Student: The target is an RNA-binding protein from Bacteroidales: MDRINARKISDVLKEFLRENKLDRKFKERELMESWEEMVGRTINRSTKKIYIRERKLFVVLSSSVVRNELHMLKEEIVRKLNEKIGEEIITELVLK

The starting nanobody, numbered sequentially along its chain, is: EVQLVESGGGLVQAGGSLRLSCVASGITISSDYMAWYRQPPGNERDWVATIFNDTEYYADSVKGRFTVSRDNAKNTLYLQMNSLEPEDTATYYCWDLDSQIWGQGTLVTVSS

Tutor: Every effect described here rests on a model's scoring of a predicted interface, so structures and outcomes are computed, not measured.

Student: The binder's Tyr33, in CDR1, hydrogen-bonds to target Glu69 and rests against it and Leu73. What does Tyr33 to Asn do?

Tutor: The predicted effect is strongly negative, and the model cannot place the mutant reliably. Asn is probably too short to replace the ring and its hydroxyl.

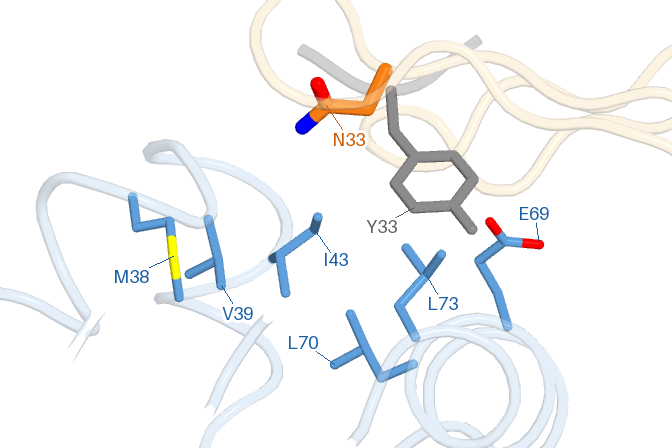
Tyr33 to Asn near target Glu69 and Leu73, with the old side chain gray, the new one orange and target residues blue. The close-ups each come from a single predicted structure, whose polar contacts are dashed; some don't hold up in repeat predictions, and the text doesn't count them.

Student: In CDR3, the binder's Trp95 lies against target Val65 and Glu69. What about Trp95 to His?

Tutor: It is far inferior by the score, with no dependable pose. The smaller, more polar ring may cover Val65 poorly.

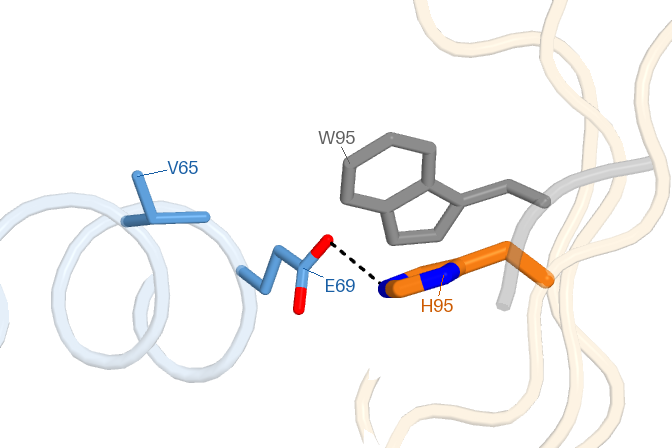
Trp95 to His, with target Val65 and Glu69.

Student: The binder's Asp32, in CDR1, touches target Gly40 and hydrogen-bonds to the Arg41 backbone. Its Phe52, in CDR2, contacts target Val39, Ile43 and Leu70. Suppose we combine Asp32 to Tyr and Phe52 to Gln?

Tutor: The prediction is about level, so neither edit is kept. Tyr32 lies against Gly40 and Arg41, while Gln52 touches Val39 and hydrogen-bonds to the backbone of Met38 and Val39. New contacts may offset lost ones, but the two effects cannot be separated.

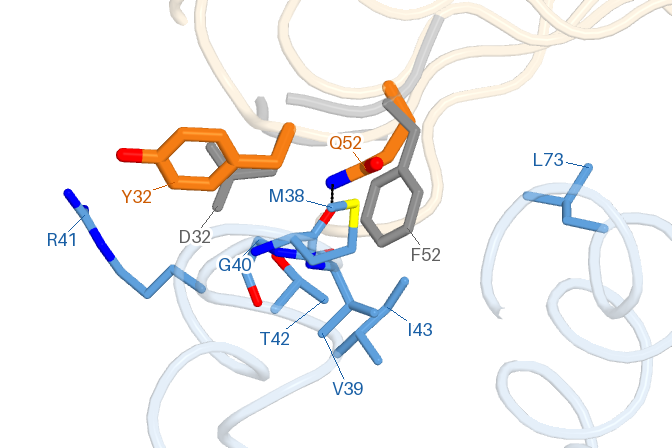
Asp32 to Tyr and Phe52 to Gln, with target Met38 through Ile43.

Student: And Asp32 to Leu alone, at that contact with target Gly40 and Arg41?

Tutor: Predicted affinity is much lower, and the binding pose becomes uncertain. Leu has no polar group to offer this backbone, which may matter, though the contacts cannot confirm it.

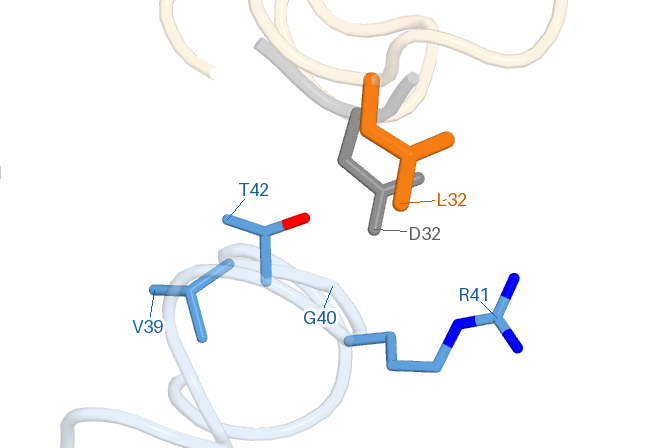
Asp32 to Leu, with target Val39 through Thr42.

Student: Back at the binder's contact with target Glu69 and Leu73, how does Tyr33 to His fare?

Tutor: It comes out behind in the prediction, though less so than Asn, and again has no trustworthy pose. His keeps a ring that can donate a hydrogen bond, but probably covers less of the target than Tyr.

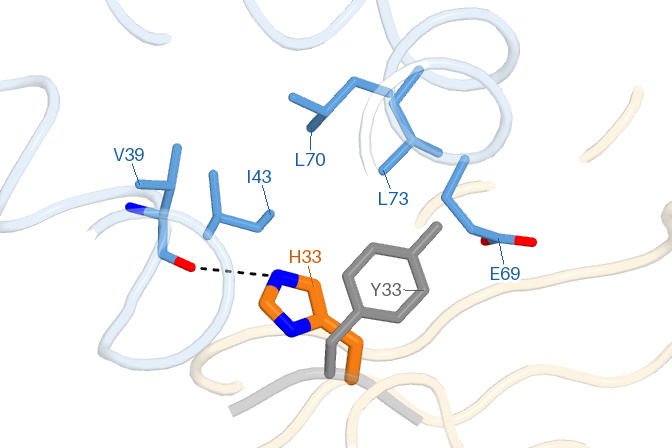
Tyr33 to His, with target Ile43, Glu69 and Leu73.

Student: The binder's Thr55, in CDR2, leans on target Lys80. What happens with Thr55 to Asn?

Tutor: This mutant is superior by the score and becomes the working design. Asn55 only grazes Met38 and Lys80. Elsewhere, binder Tyr33 gains contact with Ile43 and Phe52 with Leu73, while Asp98 loses its hydrogen bond to Thr42. The benefit may come from how the loop settles.

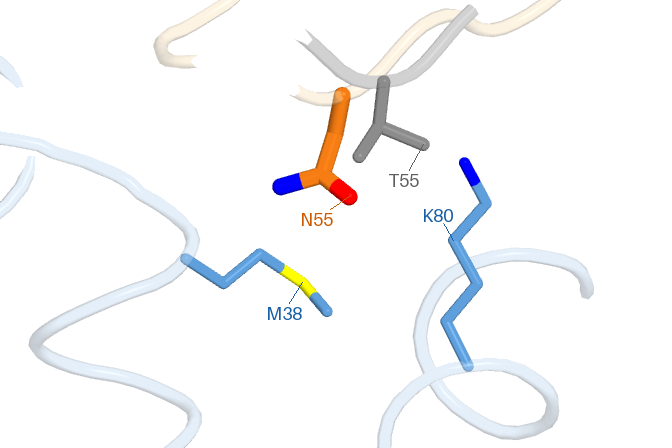
Thr55 to Asn, with target Met38 and Lys80.

Student: The binder's Ser30, in CDR1, just brushes target Arg41, and Trp95 covers Val65 and Glu69. What of Ser30 to Pro with Trp95 to Val?

Tutor: The pair falls far behind in the prediction, without a reliable pose. Losing the large ring is a plausible cause, given the His95 result, but Pro could also distort CDR1.

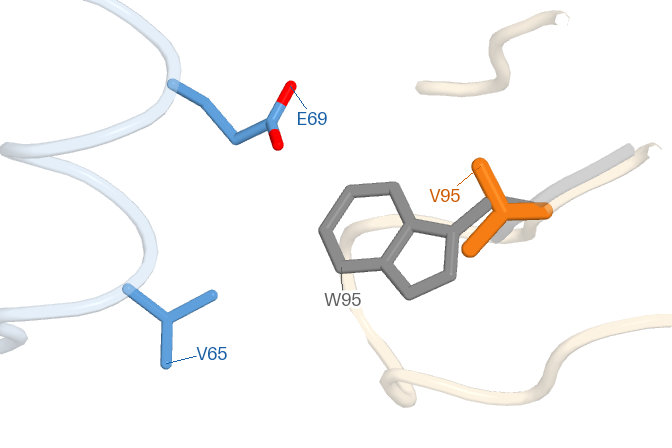
Trp95 to Val, laid onto the earlier design's pose, with target Val65 and Glu69.

Student: In CDR2, the binder's Tyr57 sits against target Leu73, Glu76, Ile77 and Lys80. How about Tyr57 to Phe?

Tutor: The predicted effect is positive, and the working design takes on Phe57. It touches the same residues, while binder Asn55 gains packing against Met38 and Leu97 against Ile43. The ring seems to be what counts, and dropping the hydroxyl may suit the greasy surface of Leu73 and Ile77.

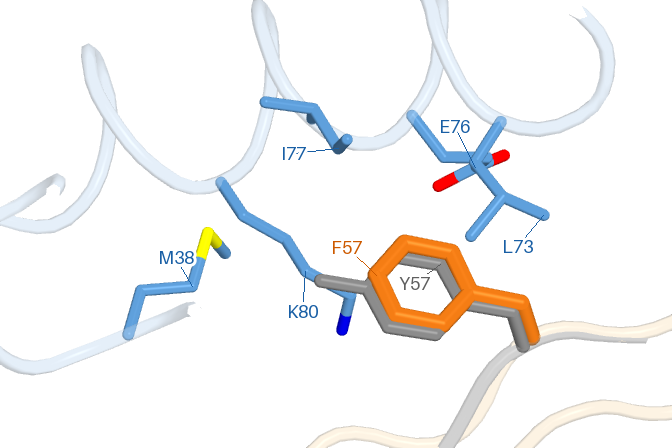
Tyr57 to Phe, with target Leu73, Glu76, Ile77 and Lys80.

Student: The binder's Phe52 now contacts target Met38, Val39 and Leu73. What does Phe52 to Tyr give?

Tutor: Much lower predicted affinity. Tyr52 touches Met38, Val39, Gly40 and Ile43 and hydrogen-bonds to the backbone of Val39 and Gly40. However, binder Asn55 loses its packing and backbone hydrogen bond with Met38. The longer side chain may push its neighbor out of place, so new hydrogen bonds need not mean a gain.

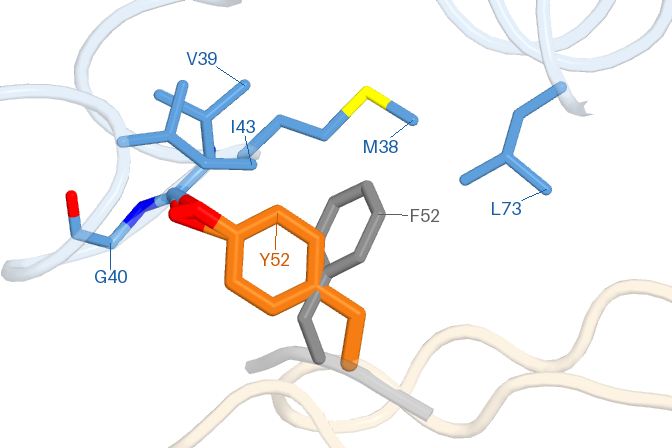
Phe52 to Tyr, with target Met38, Val39, Gly40 and Ile43.

Student: The binder's Asn53, also in CDR2, hydrogen-bonds to the backbone of target Glu37. What about Asn53 to Gly?

Tutor: The score hardly moves, and Asn53 stays. Gly53 makes only glancing contact with Met38, and binder Asn55 loses its bond to that residue's backbone. Perhaps these bonds add little here, or a more flexible turn compensates.

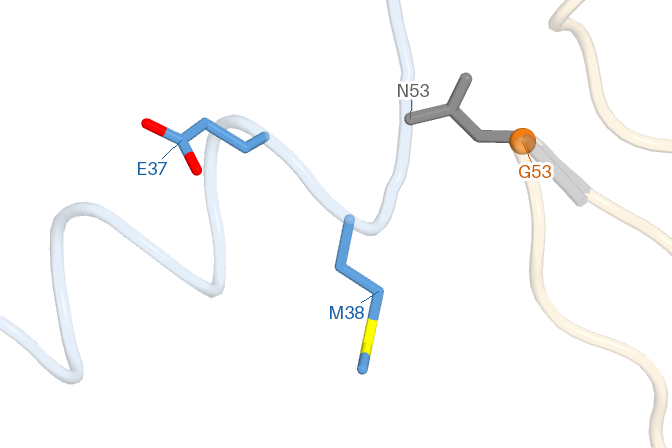
Asn53 to Gly, with target Glu37 and Met38.

Student: The binder's Tyr33 now touches target Ile43 as well as Glu69 and Leu73, and Phe52 still meets Met38, Val39 and Leu73. What if we pair Tyr33 to His with Phe52 to Val?

Tutor: Together they come out ahead in the prediction, and both enter the working design. His33 keeps the Ile43 contact and the Glu69 hydrogen bond, while Val52 touches only Val39. Binder Asn53 gains a bond to the Glu36 backbone, Asn55 switches from the Met38 backbone to that of Glu37, and Asp98 regains Thr42. A smaller residue 52 may let CDR2 seat better, but this mutant alone cannot assign the credit.

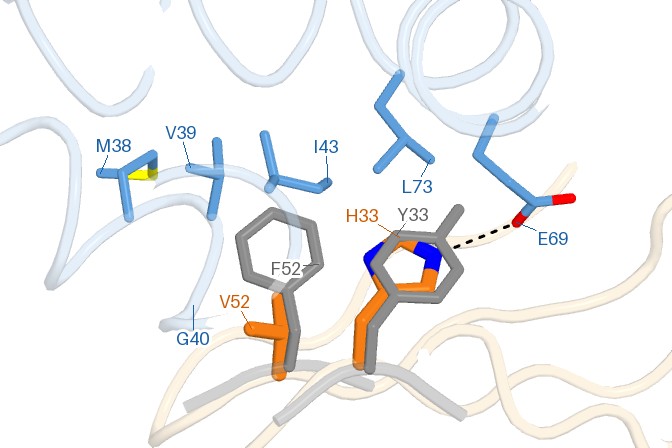
Tyr33 to His and Phe52 to Val, with target Val39, Ile43, Glu69 and Leu73.

Student: The binder's Asp32 now hydrogen-bonds to target Thr42 and to the backbone of Arg41 and Thr42. How does Asp32 to Asn compare?

Tutor: The predicted effect is roughly neutral, so Asp32 remains. Asn32 holds no lasting contact with the target, which suggests that those bonds and the charge are dispensable. That leaves the large penalty for Leu poorly explained.

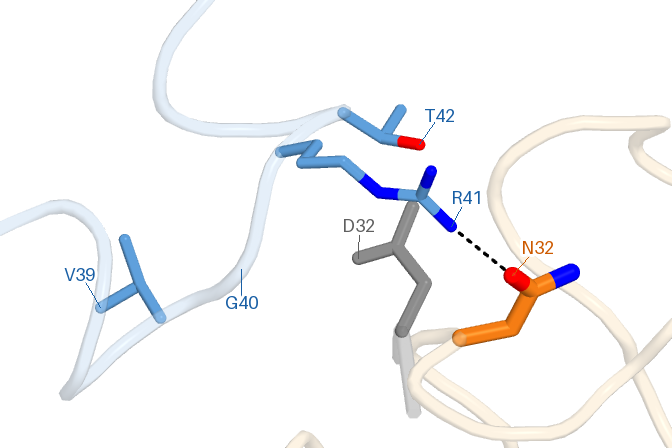
Asp32 to Asn, with target Arg41 and Thr42.

Student: In CDR2, the binder's Thr50 rests on target Leu73. And Thr50 to Trp?

Tutor: By the score, it is far inferior. Trp50 reaches Ile43 as well as Leu73, but binder His33 loses its own contact with Ile43. The bulky ring probably crowds a space that is already filled.

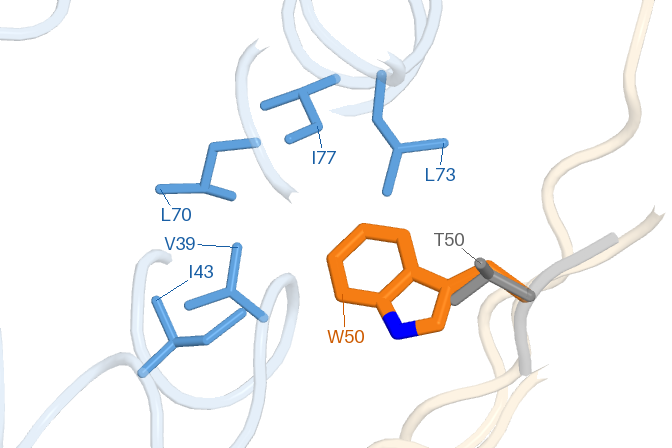
Thr50 to Trp, with target Ile43 and Leu73.

Student: The binder's Phe57 covers target Leu73, Glu76, Ile77 and Lys80, and its Leu97, in CDR3, meets Thr42, Ile43 and Val66. What about Phe57 to Glu plus Leu97 to Glu?

Tutor: The predicted effect is heavily negative, and no convincing pose emerges. Both edits put a charge against largely hydrophobic surface, and Glu57 could also repel target Glu76. Either or both may be responsible.

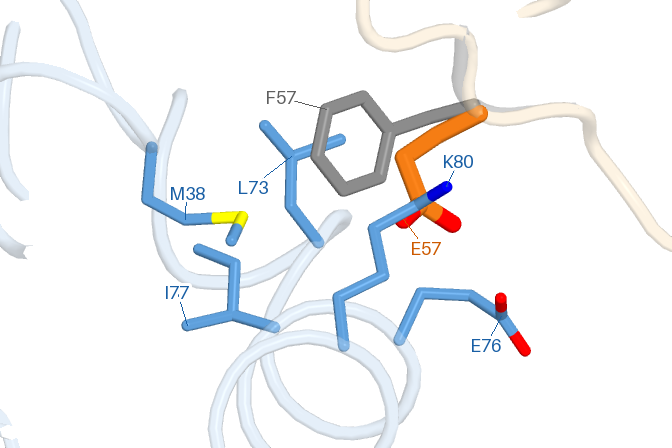
Phe57 to Glu, laid onto the earlier design's pose, with target Leu73, Glu76, Ile77 and Lys80.

Student: The binder's Asp32 bonds to target Arg41 and Thr42, while His33 touches Ile43 and bonds to Glu69. What follows from Asp32 to Glu with His33 to Gln?

Tutor: Predicted affinity is far lower. Glu32 has no stable contact, and Gln33 only skims Val39, Gly40 and Ile43, with no bond to Glu69. Binder Asp60 also comes near the like-charged target Glu75. Since Asn32 sheds its contacts at little cost, the change at 33 is the likelier cause, though it is not isolated.

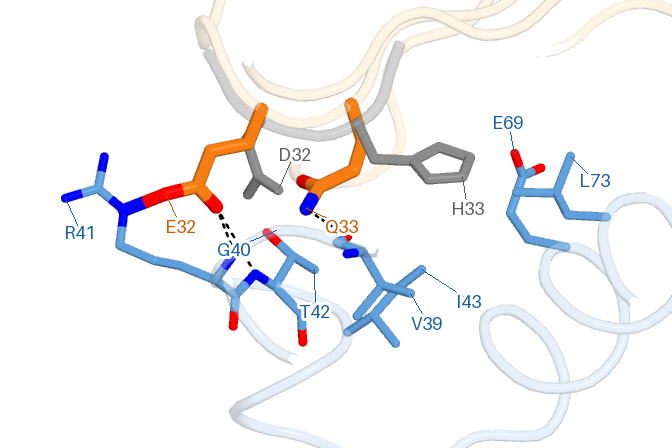
Asp32 to Glu and His33 to Gln, with target Arg41, Thr42, Ile43 and Glu69.

Student: And His33 to Tyr alone, at the same contact with target Ile43 and Glu69?

Tutor: It comes out ahead in the prediction, so Tyr33 returns to the working design. It keeps the Ile43 contact and Glu69 bond and adds packing on Glu69 and Leu73, while binder Asn55 recovers its bond to the Met38 backbone. Tyr outscores His beside either Phe52 or Val52, so the earlier paired gain points to Val52.

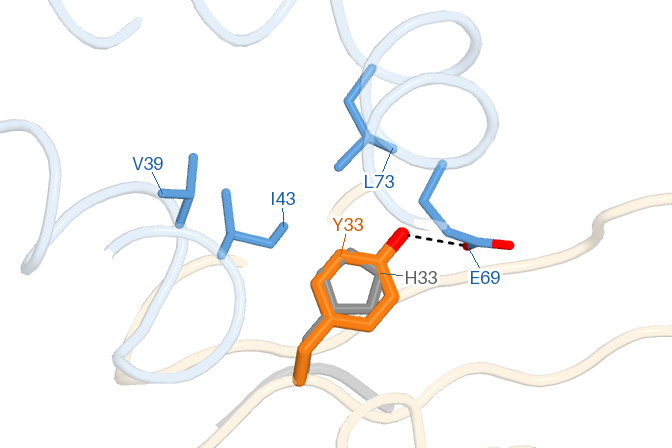
His33 to Tyr, with target Ile43, Glu69 and Leu73.

Student: The binder's Asn55 hydrogen-bonds to the backbone of target Glu37 and Met38. What does Asn55 to Leu do?

Tutor: The mutant is inferior by the score, and Asn55 is retained. Leu55 lies against Met38 and Lys80 but cannot make those bonds. Binder Asn53 also loses its bond to Glu36, and Lys63 its salt bridge with Glu76. An amide seems to position this loop better than a greasy side chain does.

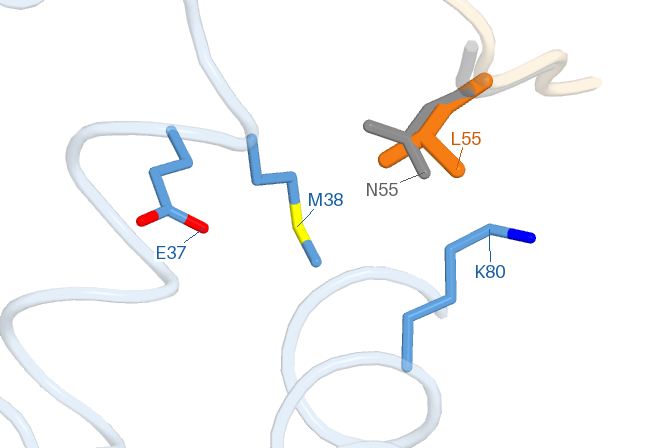
Asn55 to Leu, with target Glu37, Met38 and Lys80.

Student: Which design is best overall?

Tutor: The one carrying Phe52 to Val, Thr55 to Asn and Tyr57 to Phe. It is far superior to the start by the score, and its interface is predicted with confidence.

Its sequence is: EVQLVESGGGLVQAGGSLRLSCVASGITISSDYMAWYRQPPGNERDWVATIVNDNEFYADSVKGRFTVSRDNAKNTLYLQMNSLEPEDTATYYCWDLDSQIWGQGTLVTVSS

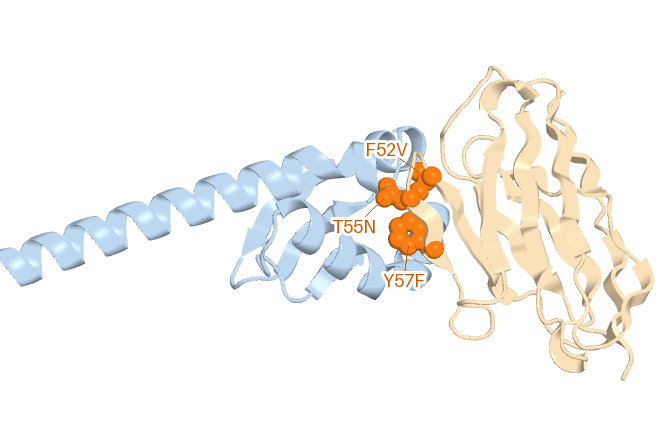
The final complex, with the target pale blue, the binder pale orange and side chains that differ from the start as orange spheres.

Student: So what does this target want from a binder?

Tutor: The predictions favor covering its hydrophobic helical surface while meeting the polar groups alongside. On the binder, that means Tyr33 to pack on target Ile43 and Leu73 and bond to Glu69, a large ring at 95 over Val65, and Phe57 against Leu73 and Ile77. Leu97 lies on Ile43 and Val66, though it is never changed alone. CDR2 does best with compact residues at 50 and 52 and with Asn55 facing the backbone of target Glu37 and Met38.

In the modelled complex, binder Tyr37 also bonds to Glu69, Trp47 covers Met72 and Leu73, and Lys63 and Asp98 form salt bridges with Glu76 and Arg45, but these positions are untested. Positions 32 and 53 tolerate some change.

The predictions argue against shrinking the rings at 33 or 95, placing Trp at 50 or Tyr at 52, using Leu at 32 or 55, and putting acidic residues at 57 and 97 together.